The target is a DUF4326 domain-containing protein from Pseudomonadota: MSRPVRVQLSRQKGWRMPPNTVKVDRTSKWGNSHRIGDDIIVFGGAKAVEVLRNIDAAQAVEAFRTDAARLPPTVWERLRGKNLACWCKIGSPCHADVLLELANAPAQPPGAET

The starting binder is a nanobody (VHH): EVQLVESGGGLVQPGGSLTLSCAASGFTSDILVMAWYRQAPGKKRELVAGVFSDGTTIYMDSVKGRFTISRDNAKNSVYLQMNSLRAEDTAVYYCAAKDQENHLRKYWGQGTLVTVSS

Backbone model:
């Protein structure tokens, strides 16, 4: 059994999208709207609100994680078991890693709340 | 089709006031947050103020006490009351929004110019 992986998109001649792969870059509905250098609003629960200015890549990905965590798990079902492709360099922070985690999470036992 | 349309920009003297409005249309779910950003020439776009659907507000420090953000959820509209305007408030002001259903996308308006000059 092969686990879904993050794939780096390439413009090199001869490069092809692997099978069973979905593009999750900024042109897709799955893209990260937080860009390096943005000012962003982070909602940390009931009334905890922070503004982060001039964010870096890790902050952009963490903000994406916070946003995505507010959506129902059913949103991610069509990504389950699929490789996710983006332009980010392998090893760099990327929202595709968050999507892999969310889409491929194990089912929760009945009655488990977090 | 999602649209954000800003209005209310113009030329005003230092110490003056303006009210910016932004009307949102085409959203299929509730709007989680609406915000005003501004971009002065040669500078990065910066967050000015934001308001959540529950009424929670945030402001950048330099505008606290001078600017007030409010929203009308029934009209999907957000307003920025700007008082005690200064030359450094000169910028193009952009409305931005994120809807409840698709937290992953942020929508932007076209911008409205505010010029503070004597």
């Amino acid at each position: 059994m092969s686990r879904p992986v993050r794939v780096q998109l390439s413009r090199q001649k001869g490069w092809r999208m692997p099978p069973n792969t979905v593009k999750v870059d900024r042109t897709s509905k799955w893209g990260n709207s937080h860009r390096i250098g943005d000012d962003i609003i982070v909602f940390g629960g009931a009334k905890a609100v922070e503004v982060l200015r001039n964010i870096d890549a890790a902050q952009a990905v963490e903000a994406f994680r916070t946003d995505a965590a507010r959506l129902p798990p059913t949103v991610w079902e069509r990504l389950r078991g699929k490789n996710l492709a983006c332009w980010c360099k392998i090893g760099s922070p990327c929202h595709a890693d968050v999507l892999l985690e969310l889409a491929n999470a194990p089912a929760q036992p009945p009655g488990a709340e977090t | 089709e999602v649209q954000l349309v800003e209005s209310g920009g113009g030329l005003v003297q230092p110490g003056g006031s303006l009210t910016l409005s932004c009307a949102a249309s085409g959203f299929t779910s509730d709007i989680l947050v609406m915000a005003w950003y501004r971009q002065a020439p040669g500078k990065k776009r910066e967050l000015v103020a934001g308001v959540f659907s529950d009424g929670t507000t945030i402001y950048m420090d330099s505008v606290k006490g001078r600017f007030t953000i409010s929203r009308d959820n029934a009209k999907n509209s957000v307003y920025l009351q700007m008082n005690s305007l200064r030359a450094e408030d000169t910028a193009v002001y952009y409305c931005a929004a994120k809807d409840q259903e698709n937290h992953l996308r942020k929508y932007w308006g076209q911008g409205t110019l505010v010029t503070v000059s004597s």

The site combines exposed target strands carrying Asp39, Ile41, Phe43, Val49, Val51 and Arg53, a loop with Ser33 and His34, and a mostly helical patch where Asp67 and Arg70 border the nonpolar Phe64, Ala68, Leu71 and Trp76. Residues are numbered sequentially along each chain, without an antibody numbering scheme. All structures and outcomes here are computed from models of the interface, not measured.

Binder Lys98, in CDR3, forms a salt bridge with target Asp67. What does the swap K98R do?

Predicted affinity is higher, and this becomes the best design so far. Arg98 keeps the bridge, while binder Lys106 gains contact with target Ser33 and a hydrogen bond to His34. The benefit may come from how the loop settles, more than from arginine itself.

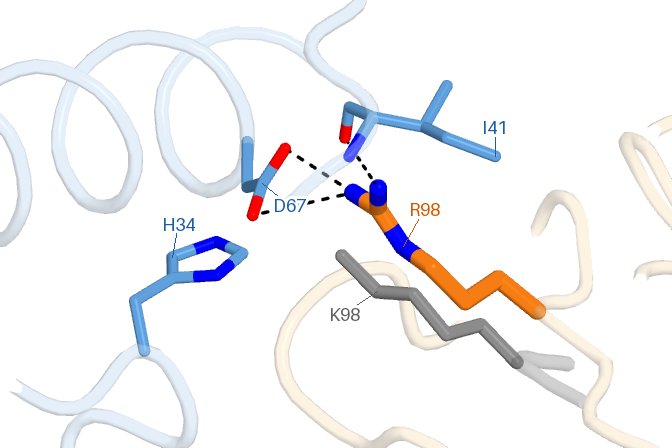
K98R, with the old side chain gray, the new one orange, and target His34, Ile41 and Asp67 blue. The close-ups each come from a single predicted structure, whose polar contacts are dashed; a bond that most other predictions lack is treated as absent in the text.

In CDR3, binder Leu104 rests against target Phe64, Asp67, Ala68, Leu71 and Trp76, and its backbone hydrogen-bonds to Ser33. How does L104W fare?

It is a far poorer predicted binder, so leucine stays. The model cannot place this variant reliably, leaving no contacts to interpret. Tryptophan may simply be too large for the space.

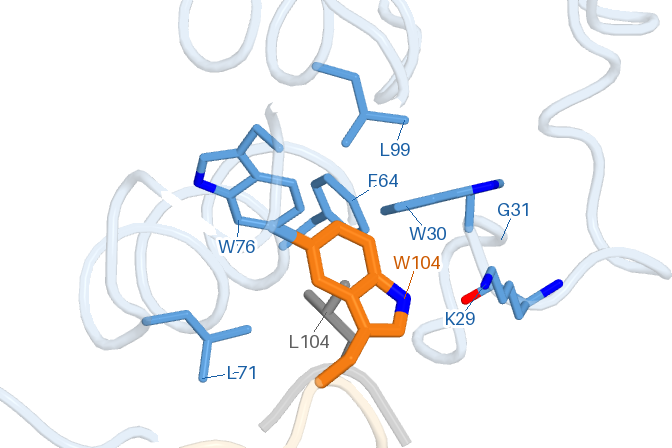
L104W with target Lys29, Trp30, Gly31, Phe64, Leu71, Trp76 and Leu99.

What about L104I, which replaces the same leucine, bonded to target Ser33 and lying on the helical patch, with its isomer?

Predicted affinity is lower, and the swap is dropped. Ile104 touches the same patch but loses the backbone bond to target Ser33. Binder His103 also loses its hydrogen bond to the target's Asp67 backbone, and binder Lys106 lets go of Ser33 and His34. Branching next to the backbone probably shifts the loop.

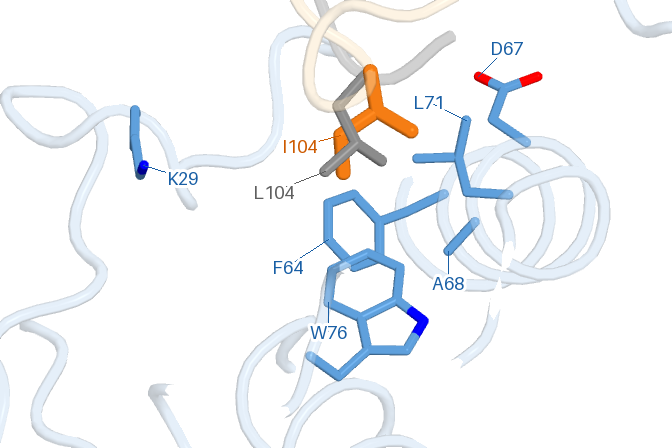
L104I with target Lys29, Phe64, Asp67, Ala68, Leu71 and Trp76.

Binder Leu32, in CDR1, leans on target Phe43. What follows from L32M?

Predicted affinity is about the same, and Leu32 remains. Methionine meets the same ring, suggesting that either nonpolar side chain can serve.

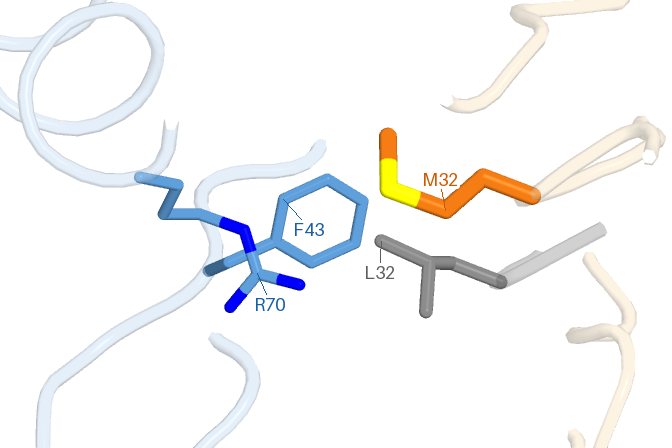
L32M with target Phe43 and Arg70.

In CDR2, binder Phe52 covers target Ile41, Phe43 and Val49. What is the effect of F52L?

The result is a better predicted binder, so the best design so far now carries F52L/K98R. Leu52 touches only target Phe43, and the contacts alone do not explain the gain. Perhaps a smaller side chain lets the binder sit more comfortably against the strands.

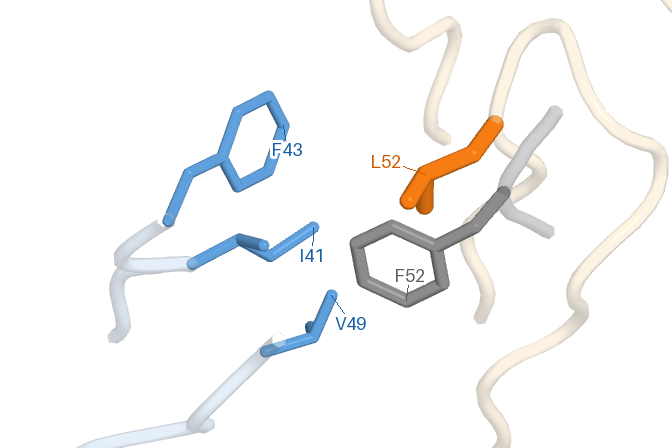
F52L with target Ile41, Phe43 and Val49.

Binder Arg98 now hydrogen-bonds to the backbone of target Ile41 as well as pairing with Asp67. How does R98Y compare?

Predicted affinity falls, and arginine is kept. Tyr98 makes neither interaction and only grazes target His34. Removing the positive charge opposite Asp67 is the likely cost.

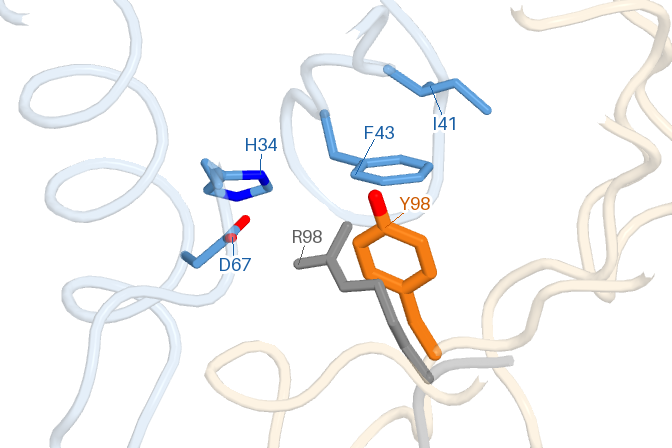
R98Y with target His34, Ile41, Phe43 and Asp67.

With Leu52 in the binder, its Leu32 still touches target Phe43. What does L32M do in this setting?

Again there is no appreciable change in predicted affinity, and leucine stays. Met32 keeps the contact, so the swap in CDR2 seems not to have altered what this position needs.

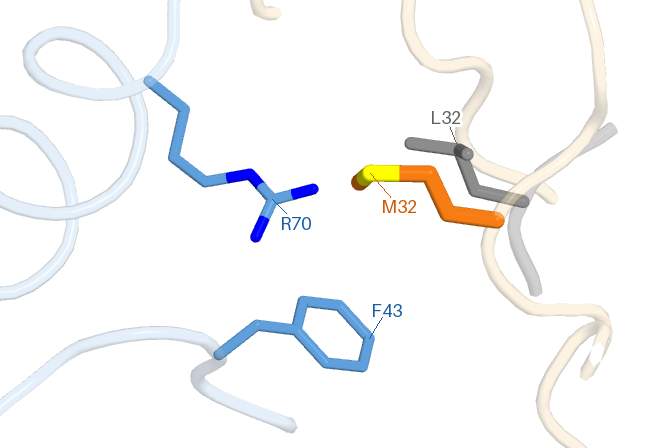
L32M in the Leu52 design, with target Phe43 and Arg70.

Binder Ile58, in CDR2, lies against target Ile41 and Val51. What happens when I58V shortens it by one carbon?

The two designs are comparable predicted binders, and Ile58 is retained. Valine reaches both target residues, and binder Leu52 picks up target Val49. A smaller branched side chain apparently covers this nonpolar surface adequately.

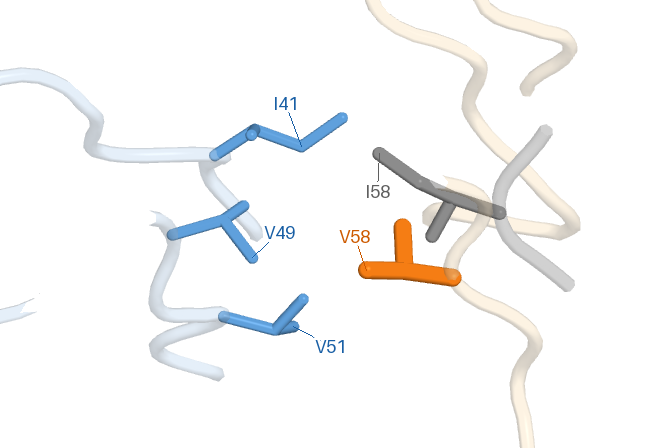
I58V with target Ile41, Val49 and Val51.

Binder Arg98 engages target Asp67 and the Ile41 backbone. Where does a return to lysine, R98K, leave the design?

Predicted affinity is roughly level, so Arg98 stays. Lysine gives up the backbone bond but holds the salt bridge. This suggests that charge is what matters most, and that arginine's earlier advantage depended on its surroundings.

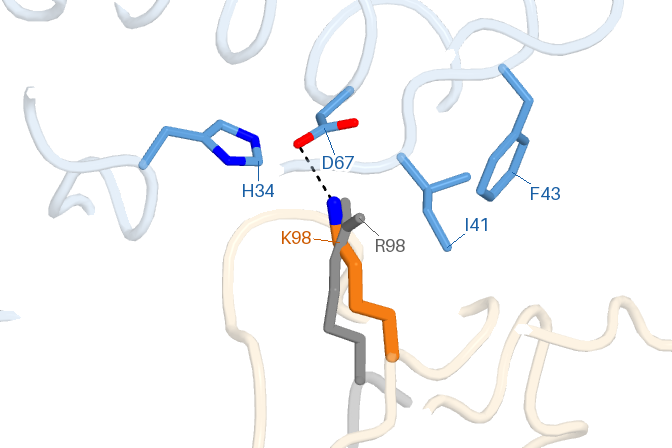
R98K with target His34, Ile41, Phe43 and Asp67.

Binder Arg105, in CDR3, makes only glancing contact with target Ser33. What comes of R105K?

The swap leaves predicted affinity essentially unchanged and is not carried forward. Lys105 brushes the same serine. With the charge preserved and so little contact, there is probably little for the target to distinguish.

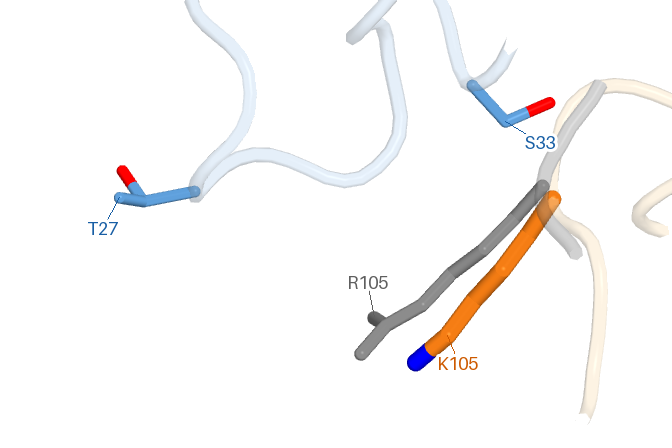
R105K with target Thr27 and Ser33.

Binder Glu101, also in CDR3, has no consistent partner on the target. How does E101F, trading an acid for an aromatic ring, turn out?

It makes a similar predicted binder, and Glu101 remains. Phe101 just skims target Leu71, presumably burying too little of its ring to matter.

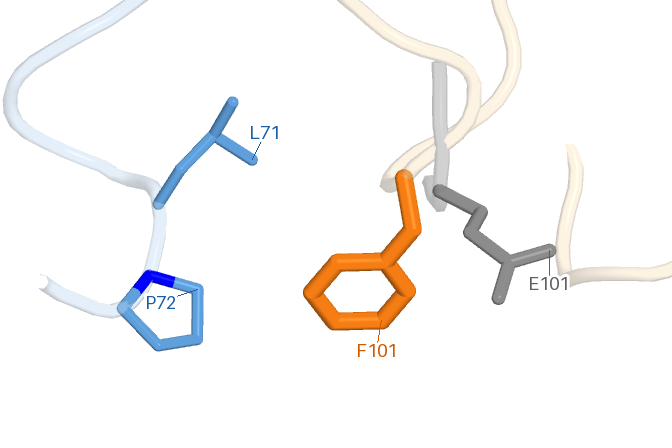
E101F with target Leu71 and Pro72.

Binder Leu104 still bonds through its backbone to target Ser33 and contacts Phe64, Asp67, Ala68, Leu71 and Trp76. What does the polar swap L104Q bring?

Predicted affinity holds about steady, and leucine is kept. Gln104 retains the Ser33 bond but touches only Phe64 and Asp67 in the patch, and binder His103 no longer rests against target Asp67. Since isoleucine kept the patch, lost the bond and fared worse, the position of the backbone may count for more than full nonpolar coverage.

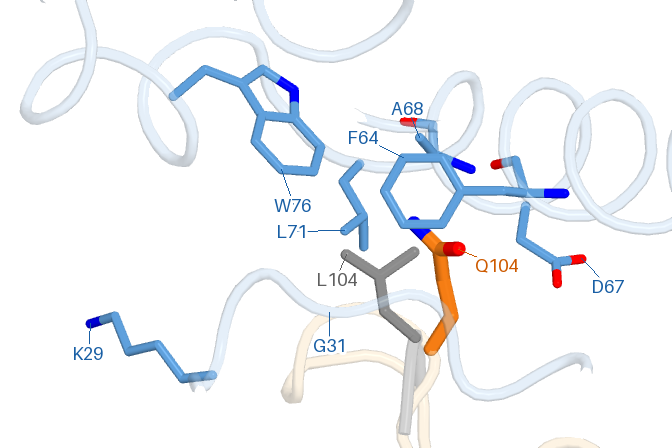
L104Q with target Lys29, Gly31, Phe64, Asp67, Ala68, Leu71 and Trp76.

What if I58W puts a tryptophan where binder Ile58 meets target Ile41 and Val51?

This design is a poorer predicted binder and is set aside. Trp58 contacts target Val51 and Arg53, leaving Ile41. Although binder Leu52 gains target Val49, the binder's framework Leu47 loses its backbone hydrogen bond to Arg53. The large ring seems to disturb a region where isoleucine and valine both fit.

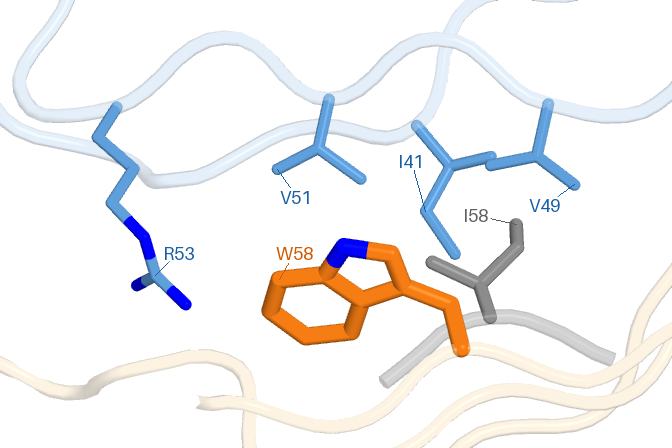
I58W with target Ile41, Val49, Val51 and Arg53.

R98S replaces binder Arg98, the partner of target Asp67 and the Ile41 backbone, with a small polar residue. What is the result?

Predicted affinity is lower, so arginine stays. Ser98 makes no lasting contact, while binder Lys44 and Leu52 newly touch target Gly37 and Ala48, respectively. Both small serine and large tyrosine fall short here, which points to the lost charge more than to size.

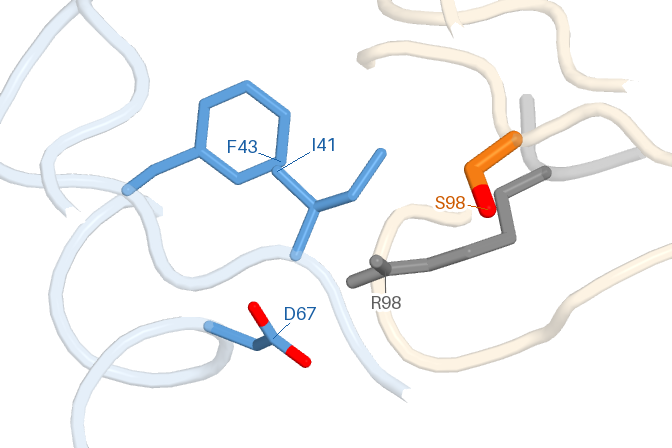
R98S with target Ile41, Phe43 and Asp67.

Binder His103, in CDR3, touches target Asp67 and Leu71 and hydrogen-bonds to the Asp67 backbone. How does H103Y rank?

It has higher predicted affinity, making F52L/K98R/H103Y the best design so far. Tyr103 lacks the hydrogen bond but lies against target Phe43, Asp67 and Arg70, while binder Leu32 loses touch with Phe43. The larger ring may help by spanning the target's strand and helix.

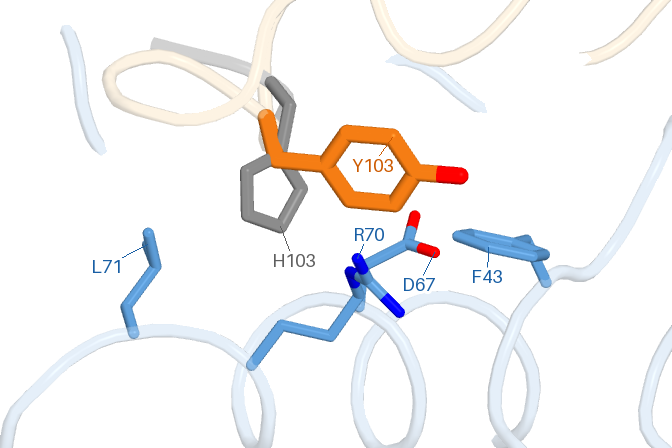
H103Y with target Phe43, Asp67, Arg70 and Leu71.

In this design, binder Arg98 makes just its salt bridge to target Asp67. What does R98K do now?

Predicted affinity hardly moves, and Arg98 is retained. The bridge survives. Binder Lys106 loses target Ser33, His34 and Asp38, but the binder's framework Lys44 gains a hydrogen bond to the target's Gly37 backbone and a salt bridge with Asp39, and binder Leu52 reaches target Val49. These shifts may offset one another.

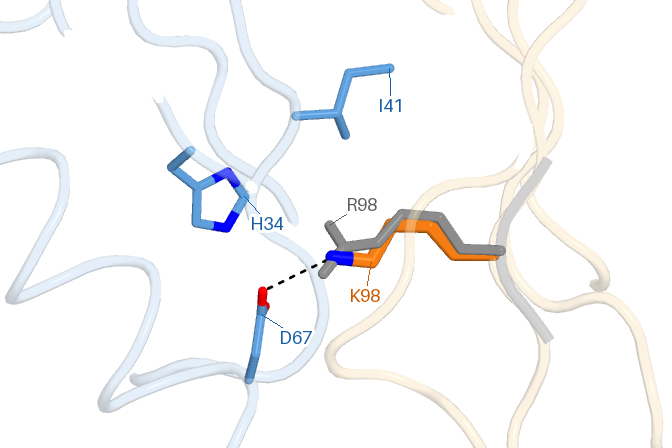
R98K in the Tyr103 design, with target His34, Ile41 and Asp67.

Binder Lys106, in CDR3, touches target Ser33, hydrogen-bonds to His34 and forms a salt bridge with Asp38. What happens with K106H?

The swap gives a poorer predicted binder, and lysine stays. His106 touches and hydrogen-bonds to target Ser33 but loses the other partners. Shorter and mostly neutral, histidine probably lacks the reach and charge to engage them.

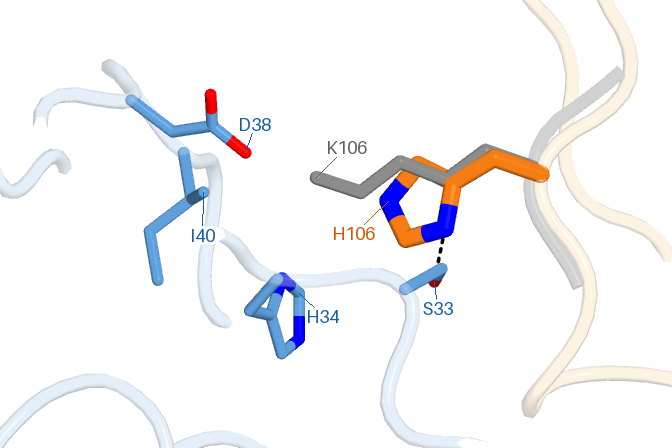
K106H with target Ser33, His34, Asp38 and Ile40.

Binder Leu52 sits against target Phe43. How does the design respond to L52W?

Predicted affinity is far lower, and Leu52 is kept. Trp52 touches target Ile41, Phe43 and Val49, as phenylalanine did. Both aromatic residues reach more of the target than leucine yet rank below it, so their bulk may keep the wider interface from seating well.

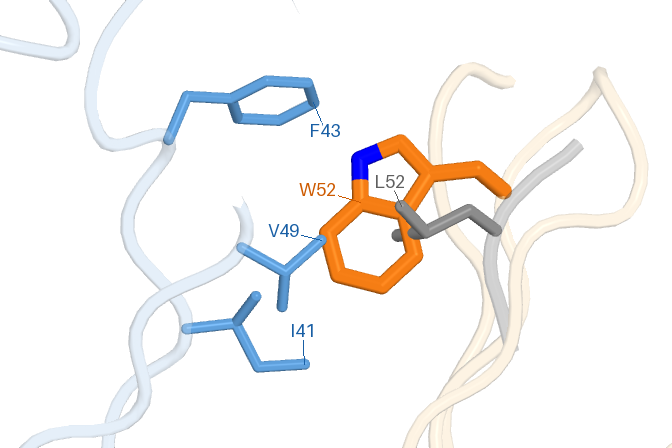
L52W with target Ile41, Phe43 and Val49.

The best design overall carries F52L/K98R/H103Y: EVQLVESGGGLVQPGGSLTLSCAASGFTSDILVMAWYRQAPGKKRELVAGVLSDGTTIYMDSVKGRFTISRDNAKNSVYLQMNSLRAEDTAVYYCAARDQENYLRKYWGQGTLVTVSS

It is a far better predicted binder than the start, though its interface is modelled with only moderate confidence.

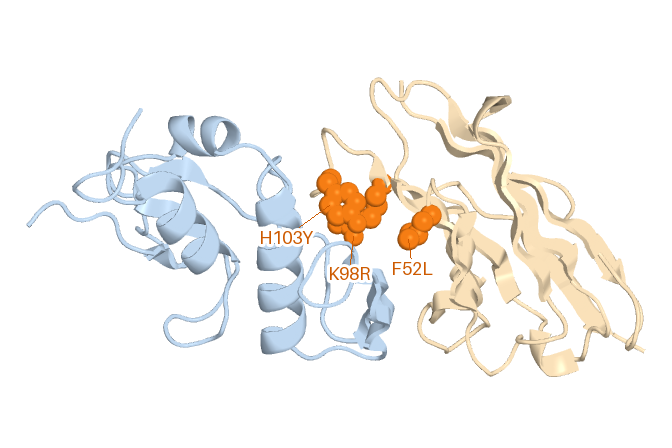
The whole final complex, with the target pale blue, the binder pale orange and the side chains changed by F52L/K98R/H103Y as orange spheres.

Against this target, the predictions favor a CDR3 with a positive charge at 98 for target Asp67, a tyrosine at 103 spanning target Phe43 and the helix, and a lysine at 106 for target His34 and Asp38. Binder position 104 suits leucine or glutamine, both of which preserve the backbone bond to target Ser33. In CDR2, modest aliphatic side chains suit the target's strands: leucine at 52, and isoleucine or valine at 58. The binder's framework Tyr37, Glu46, Leu47 and Met60 also meet those strands, though no swap tests them.

The swaps tried at binder positions 32, 101 and 105 make little predicted difference. The predictions argue against tryptophan at 52, 58 or 104, phenylalanine at 52, isoleucine at 104, and giving up the positive charge at 98 or 106.